Nanobody variants against an EthD domain-containing protein

The starting design is a nanobody (VHH) that lays all three CDRs and part of its framework against a helical face of its target, an EthD domain-containing protein from leotiomyceta. All structures and binding effects described here are computed, not measured.

Target sequence: MENGHQAKQPMLCLTICAYRKGGMDEEAYRSYMTKVHAPLVQGLMVKHGIDKFSMTHNPLSTRSLMGRIFDPQFSNMADYDCIVQVQFRNIEQFVALKEDPLYKQAVFADHNKFADTNRSKMTIGWVQDFLRDGALV

Starting design: EVQLVESGGRLVRTGGSLRLSCAASGSTSSLDQIGWFRQAPGKEREVVALILLRSGRTWHADFVKGRFTISRDNAKNTVYLQMNSLKPEDTAVYYCAALDPRTKTDYWGQGTQVTVSS

This is the structural model for those sequences.
């Protein structure tokens, strides 16, 4: 309990399963996402109390790793280019983020530079950790 | 505790150029980004361009792409908006704004009027 961090109250997580826009090279996509888009929005996320913001990029090189763990229960592989996860304690924090003028005008428009938003799928759910940094929670 | 002072707005002719300046002072070390916004009569305020202070990367709205360029002089704590190929549609009050995520506060200047005549 007493490694000095967070309360045991659950976090919400918005998960966005995203595809890059047609014709975009996967390294160009990853570079844009990490060097332009994330820095554009991360300060706004801090302003509105967002707790975590991460991207998991799925280039061809890491997709091949699925073959190392394949079996009948690990056989249905998705093909998203990126999994974005945003964690917060209250949905009103994310609502406030989306209503921020910079979000509405800059961040929203920036999605057109890299995303095929017609194919994106999203969930919101509760987070529960069982390991953290290799230790039991 | 951040003050932003815009300057450089004036009357210019269509096709002309103009450079706006925003001088930032006070507790500026925690600012995340600085940008230019504009508001024309009867319209909502809109973002024109942003500069991300940690990386130096810039973002420009599509309606000004290729015509306006945001830049920063780190030594002087000053952000510029170089405006070229000006059109009557660019007539607006231009505001400098800065985001400080530590205080969760936006700072705004008082604005500078740009008028583009035919």
């Amino acid at each position: 309990m007493e490694n000095g961090h967070q309360a045991k109250q659950p976090m919400l997580c918005l998960t966005i399963c995203a595809y890059r826009k047609g014709g975009m090279d996967e390294e160009a996509y990853r570079s844009y996402m990490t060097k332009v888009h994330a820095p554009l929005v991360q300060g706004l996320m801090v302003k509105h109390g967002i707790d975590k913001f991460s991207m998991t990029h799925n280039p061809l090189s890491t997709r091949s790793l699925m073959g190392r763990i394949f079996d009948p229960q690990f056989s249905n592989m998705a093909d998203y280019d990126c999994i974005v996860q945003v964690q917060f304690r209250n949905i009103e924090q994310f609502v406030a983020l989306k209503e921020d003028p910079l979000y509405k005008q800059a961040v929203f428009a920036d999605h057109n530079k890299f995303a095929d938003t017609n194919r994106s799928k999203m969930t919101i759910g509760w987070v529960q950790d069982f390991l953290r940094d290799g230790a039991l929670v | 505790e951040v003050q932003l002072v815009e300057s450089g707005g004036r009357l210019v002719r269509t096709g002309g150029s103009l450079r706006l300046s925003c001088a930032a002072s006070g507790s500026t070390s925690s600012l995340d980004q600085i940008g230019w916004f504009r508001q024309a009569p009867g319209k909502e305020r809109e973002v024109v361009a942003l500069i991300l202070l940690r990386s130096g990367r810039t973002w420009h709205a599509d309606f000004v792409k290729g015509r306006f360029t945001i830049s920063r002089d780190n030594a002087k704590n000053t952000v510029y908006l170089q405006m070229n190929s000006l059109k009557p549609e660019d007539t607006a009050v231009y505001y400098c704004a800065a985001l400080d995520p530590r205080t969760k506060t936006d700072y705004w200047g008082q604005g500078t009027q740009v008028t583009v005549s035919s």

Numbering is sequential along each chain, not by an antibody scheme. In CDR1, Gln33 hydrogen-bonds to the backbone of target Leu40. In CDR2, Leu52 lies against target Pro39 and Leu40, Arg57 against target Lys35 and Val36, and Leu50 against target Leu102, while Trp59 hydrogen-bonds to target Asp110 and Asp62 pairs with target Lys113. CDR3 covers target Gly43, Leu44, Val46 and Lys47. Framework residues Phe37, Arg45 and Val47 meet the target helix carrying Leu102 and Gln105.

Each design makes one swap in the binder and is compared with the current lead, initially the starting design.

The p.Leu99Glu variant is dropped, as it is predicted to bind worse. In CDR3, Leu99 rests against target Gly43, Leu44 and Lys47, whereas glutamate yields no reliable model of the complex. Burying a charge against this largely nonpolar patch probably costs more than the nearby lysine can repay.

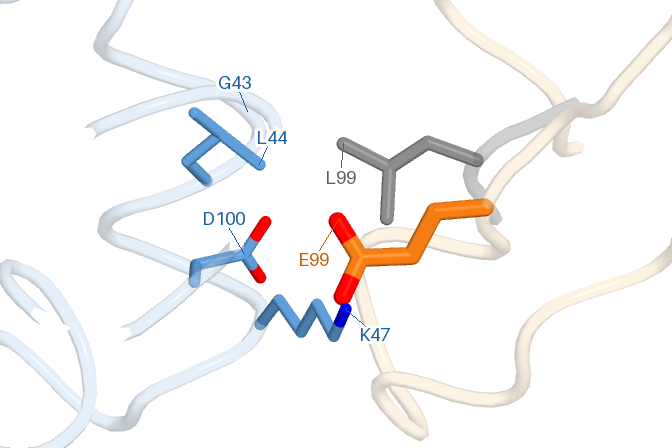
The p.Leu99Glu variant laid onto the earlier design's pose, with the old side chain gray, the new one orange, and target Gly43, Leu44, Lys47 and Asp100 blue. Dashes in these pictures mark polar contacts in a single prediction; the text counts only contacts that most of the models share.

For p.Asp32Gly, predicted affinity goes down. Asp32, in CDR1, only grazes target Pro39 and Gly43, and the glycine design cannot be placed with confidence. So light a contact does not explain the loss, though glycine may make the loop too flexible.

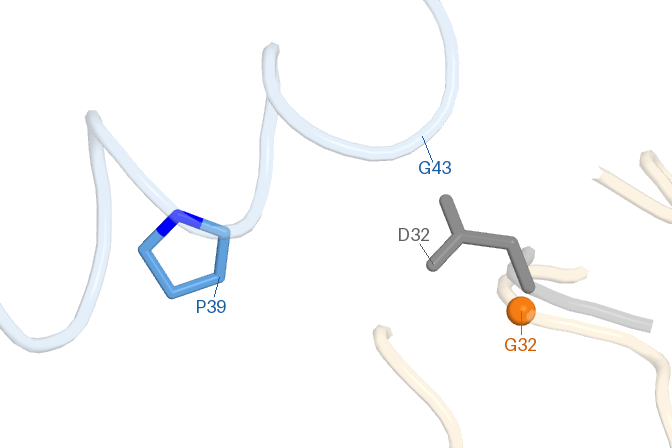
The p.Asp32Gly swap beside target Pro39 and Gly43.

The swap p.Leu99Asp makes predicted binding weaker. Leucine's fit against target Gly43, Leu44 and Lys47 gives way to an uncertain pose. Aspartate repeats glutamate's charge on a shorter side chain, which suggests that this site disfavors an acid of either length.

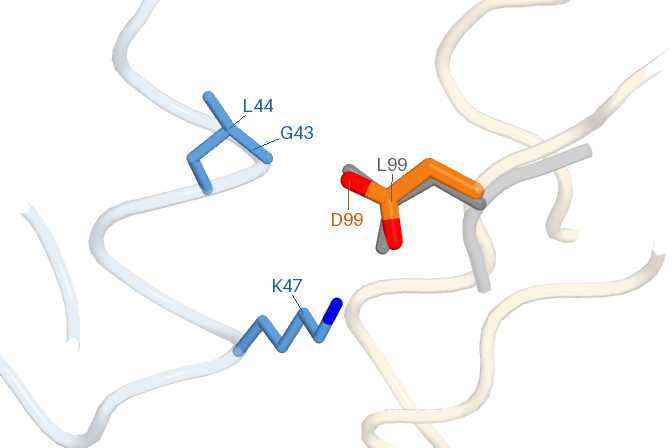
The p.Leu99Asp swap beside target Gly43, Leu44 and Lys47.

The p.Arg57Thr variant is predicted to bind better and becomes the current lead. In CDR2, Arg57 leans on target Lys35 and Val36. Threonine keeps the Val36 contact and adds a hydrogen bond to the Lys35 backbone, while binder Asp32 settles against target Gly43. The gain may come from the new bond, from removing a positive charge beside a lysine, or from both.

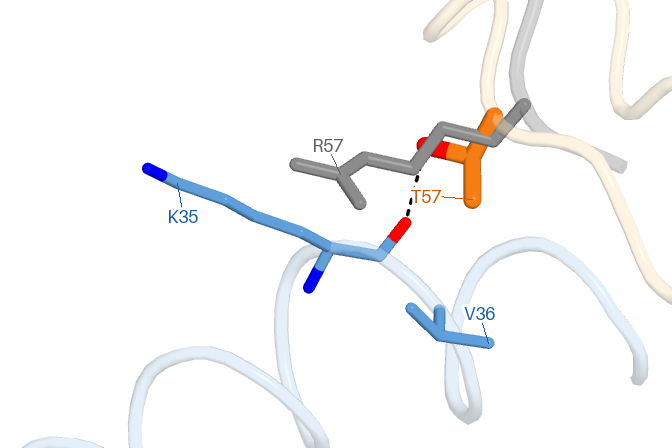
The p.Arg57Thr swap beside target Lys35 and Val36.

With p.Leu52Ile, computed affinity stays about flat, so the current lead keeps leucine. Leu52, in CDR2, touches target Val36, Pro39 and Leu40. Isoleucine holds the last two, and binder Pro101 loses touch with target Gly43. A nonpolar side chain of the same size seems to serve about equally well despite its different branching.

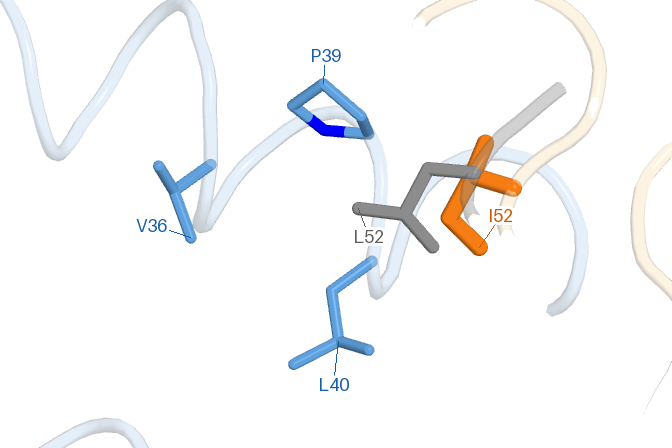
The p.Leu52Ile swap beside target Val36, Pro39 and Leu40.

The swap p.Leu99Phe makes modelled binding stronger and joins Thr57 in the current lead. The ring retains leucine's contacts with target Gly43 and Lys47, though not Leu44. Glycine leaves a flat, exposed spot on a helix, which plausibly suits an aromatic face.

The surrounding interface shifts too, and may contribute. Binder Asp32, Gln33 and Ser55 gain hydrogen bonds to the backbones of target Gly43, Pro39 and Lys35, respectively. Meanwhile binder Asp32, Leu50 and Thr57 lose their respective packing against target Gly43, Leu102 and Val36.

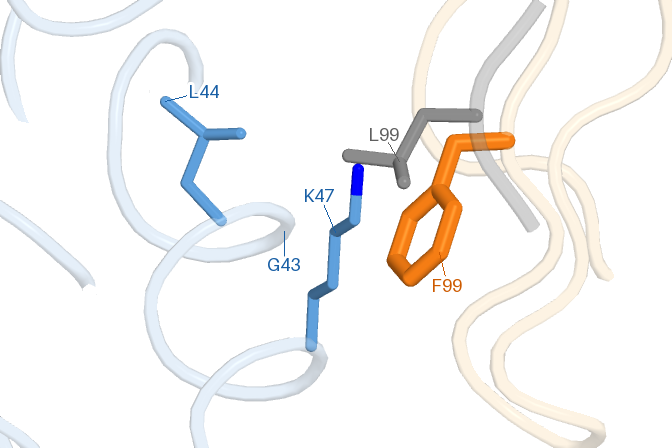
The p.Leu99Phe swap beside target Gly43, Leu44 and Lys47.

The p.Leu52Trp variant is predicted to bind far worse and is set aside. Leucine nestles among target Val36, Pro39 and Leu40, but no dependable pose emerges with tryptophan. Since isoleucine is tolerated, the likely problem is the bulk of the indole ring.

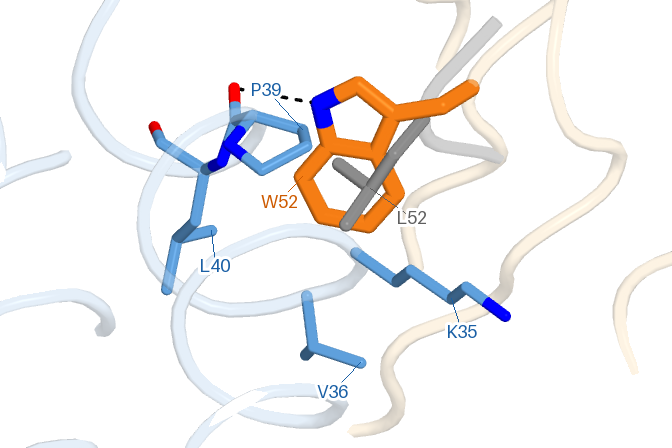
The p.Leu52Trp swap beside target Lys35, Val36, Pro39 and Leu40.

For p.Lys104Ile, predicted affinity falls sharply. In the current lead, Lys104 of CDR3 lies along target Val46, and the isoleucine design has no trustworthy placement. Isoleucine would ordinarily suit a valine neighbor, so this contact does not explain the result. Lysine's reach, flexibility or charge may matter to the loop.

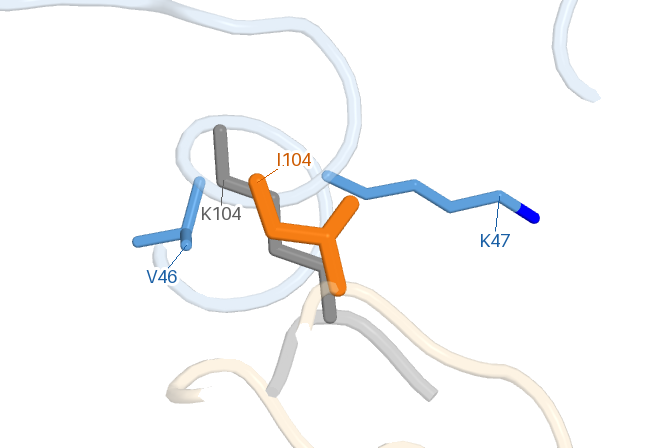
The p.Lys104Ile swap beside target Val46 and Lys47.

The swap p.Ser55Val makes predicted binding stronger and is carried forward with Thr57 and Phe99. In CDR2, Ser55 touches target Lys35 and hydrogen-bonds to its backbone. Valine gives up the bond, stays against Lys35 and also reaches target Pro39. Covering the proline ring with nonpolar surface is apparently worth more here than the serine's hydrogen bond.

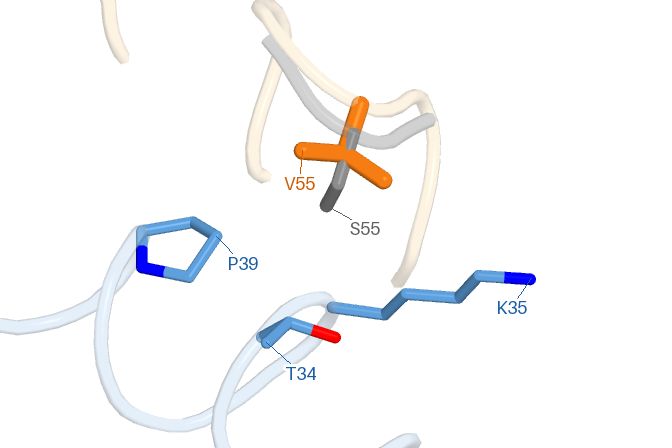
The p.Ser55Val swap beside target Thr34, Lys35 and Pro39.

The p.Phe99His variant is dropped, with far worse predicted binding. Histidine meets target Gly43 and Lys47 as phenylalanine does, and even adds a hydrogen bond to the Gly43 backbone, so the contacts alone do not account for the loss. Taken with the two acids, it suggests that polar groups pay too much to shed their water at this position.

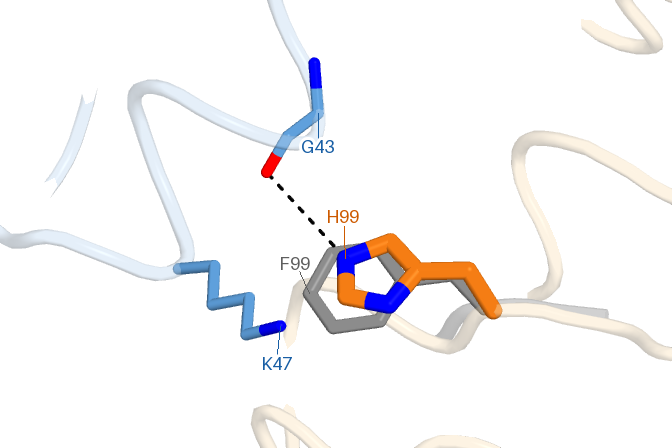
The p.Phe99His swap beside target Gly43 and Lys47.

With p.Thr57Ile, computed affinity drops steeply. Isoleucine still touches target Lys35 but has no hydroxyl to bond with its backbone. Binder Val55 also loses contact with that lysine, and binder Trp59 loses its hydrogen bond to target Asp110. Threonine's small polar side chain may help seat the whole of CDR2.

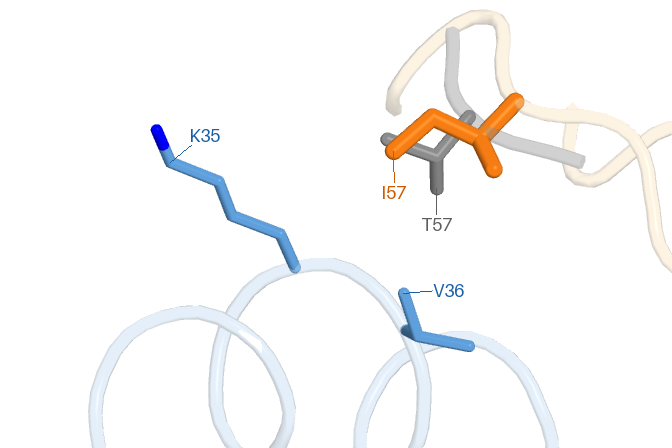
The p.Thr57Ile swap beside target Lys35 and Val36.

The swap p.Leu52Trp, now made alongside Val55, again makes predicted binding far weaker. Leucine's contacts with target Val36, Pro39 and Leu40 give way to a complex that cannot be modelled reliably. The nearby valine does not appear to make room for a large ring.

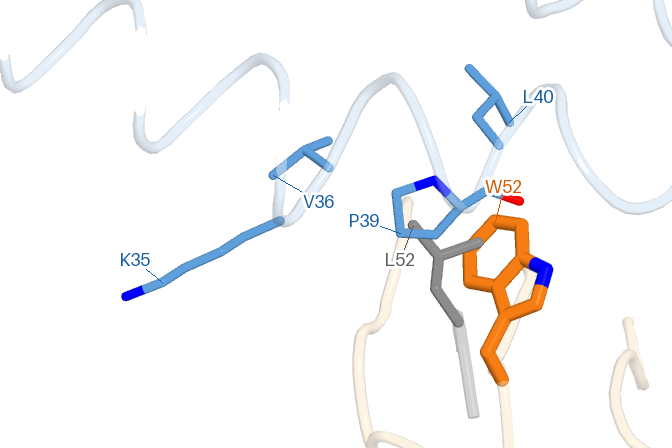
The p.Leu52Trp swap with target Lys35, Val36, Pro39 and Leu40 around it.

The p.Asp106Thr variant shows no clear gain or loss in predicted binding, and the current lead stands. Asp106, in CDR3, forms a salt bridge with target Lys47, whereas threonine makes no lasting contact with the target. The bridge may be worth little overall, perhaps because the aspartate also sits near the negative charge of target Asp100, as seen in the starting design.

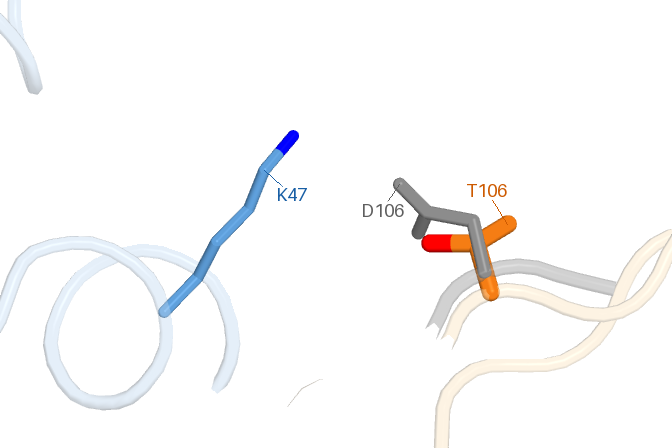
The p.Asp106Thr swap beside target Lys47.

For p.Thr57Tyr, predicted affinity is far lower. Tyrosine rests on target Val36, giving up threonine's contact and hydrogen bond with target Lys35. Binder Trp59 gains a contact with target Gln105, but binder Arg45 loses its backbone hydrogen bond to that residue, and binder Leu52 and Val55 part from target Val36 and Lys35, respectively. Tyrosine's hydroxyl probably sits too far out to replace threonine's, and its ring may displace its neighbors.

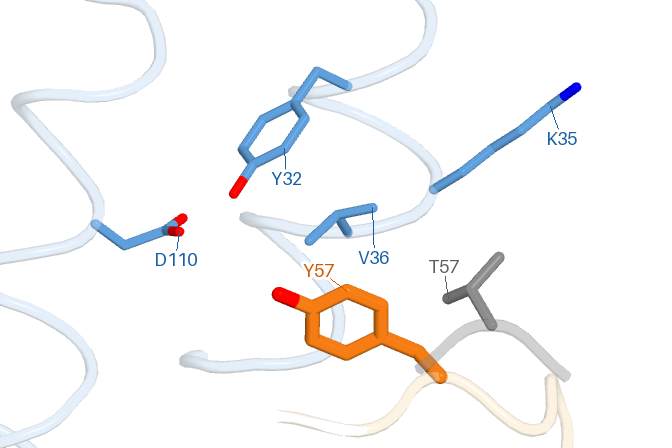
The p.Thr57Tyr swap beside target Tyr32, Lys35, Val36 and Asp110.

The swap p.Leu50Asn makes modelled binding much weaker. Leu50, in CDR2, only brushes target Leu40 and Leu102 in the current lead, yet the asparagine design finds no convincing pose. Those faint contacts hardly explain so large an effect. Leucine may support neighboring binder side chains or fill a space where a polar amide is unwelcome.

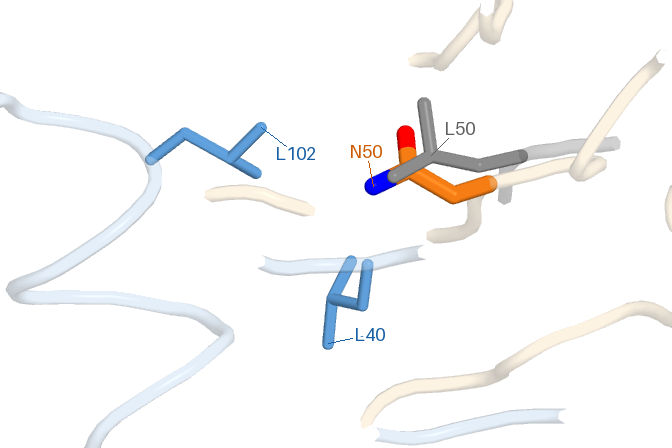
The p.Leu50Asn swap beside target Leu40 and Leu102.

The p.Asp32Tyr variant is expected to bind far worse and is not kept. Aspartate hydrogen-bonds to the backbone of target Gly43. Tyrosine instead spreads over target Pro39, Gln42 and Gly43, bonding to Gln42 and the Pro39 backbone, while binder Leu50 and Thr57 regain contact with target Leu102 and Val36, respectively.

However, binder Leu52 comes away from target Val36, binder Val55 from target Lys35, and binder Trp59 loses its bond to target Asp110. The large ring may win its local contacts by unsettling CDR2.

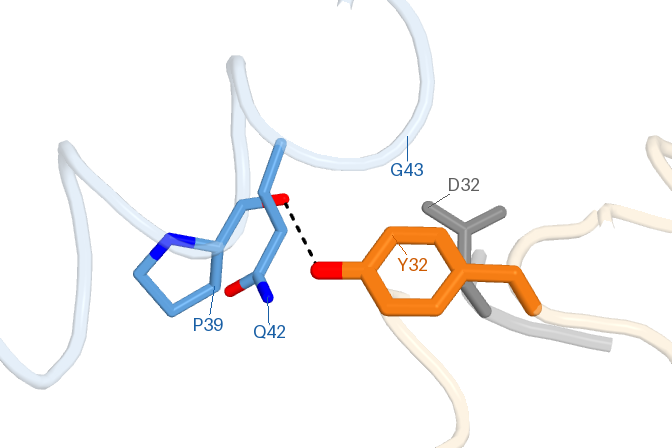
The p.Asp32Tyr swap beside target Pro39, Gln42 and Gly43.

With p.Leu50Tyr, predicted affinity goes down by a wide margin. Leucine's light touch on target Leu40 and Leu102 is replaced by an unresolved pose. Tyrosine may be too large and asparagine too polar for a space that fits leucine.

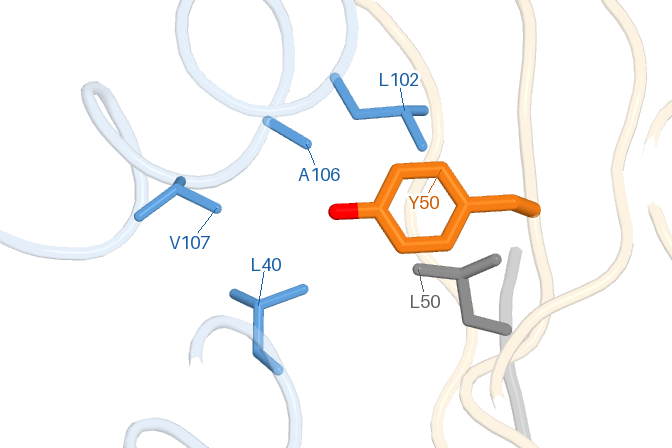
The p.Leu50Tyr swap beside target Leu40, Leu102, Ala106 and Val107.

The best design overall carries p.Ser55Val, p.Arg57Thr and p.Leu99Phe. It is predicted to bind far better than the starting design, and its interface is modelled with confidence.

Final design: EVQLVESGGRLVRTGGSLRLSCAASGSTSSLDQIGWFRQAPGKEREVVALILLRVGTTWHADFVKGRFTISRDNAKNTVYLQMNSLKPEDTAVYYCAAFDPRTKTDYWGQGTQVTVSS

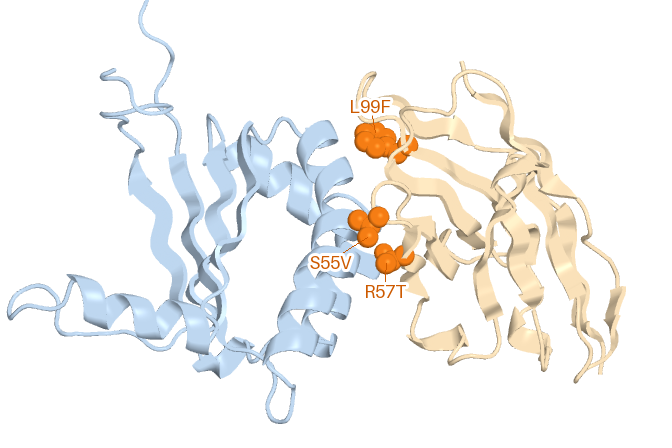
The whole final complex, with the target pale blue, the binder pale orange and the side chains that differ from the start as orange spheres.

The predictions favor a binder that covers the target surface from Lys35 to Lys47 with closely fitted nonpolar side chains and hydrogen bonds to its backbone. At binder position 99, phenylalanine does best against target Gly43 and Lys47, ahead of leucine. Around target Pro39, the preferred binder residues are valine at 55 and leucine or isoleucine at 52. Short polar side chains suit binder positions 57 and 32, where threonine and aspartate bond to the backbones of target Lys35 and Gly43.

Binder Leu50 and Lys104 are worth retaining despite their modest contacts, whereas the salt bridge from binder Asp106 appears dispensable. Binder Gln33, Phe37, Arg45, Val47, Trp59 and Asp62 complete the modelled interface, but no swap tests them.

The predictions disfavor acids or histidine at binder position 99, large aromatic rings at 32, 50, 52 and 57, glycine at 32, asparagine at 50, and isoleucine at 57 or 104. On this target, they reward side chains of suitable size and polarity more consistently than they reward added contacts.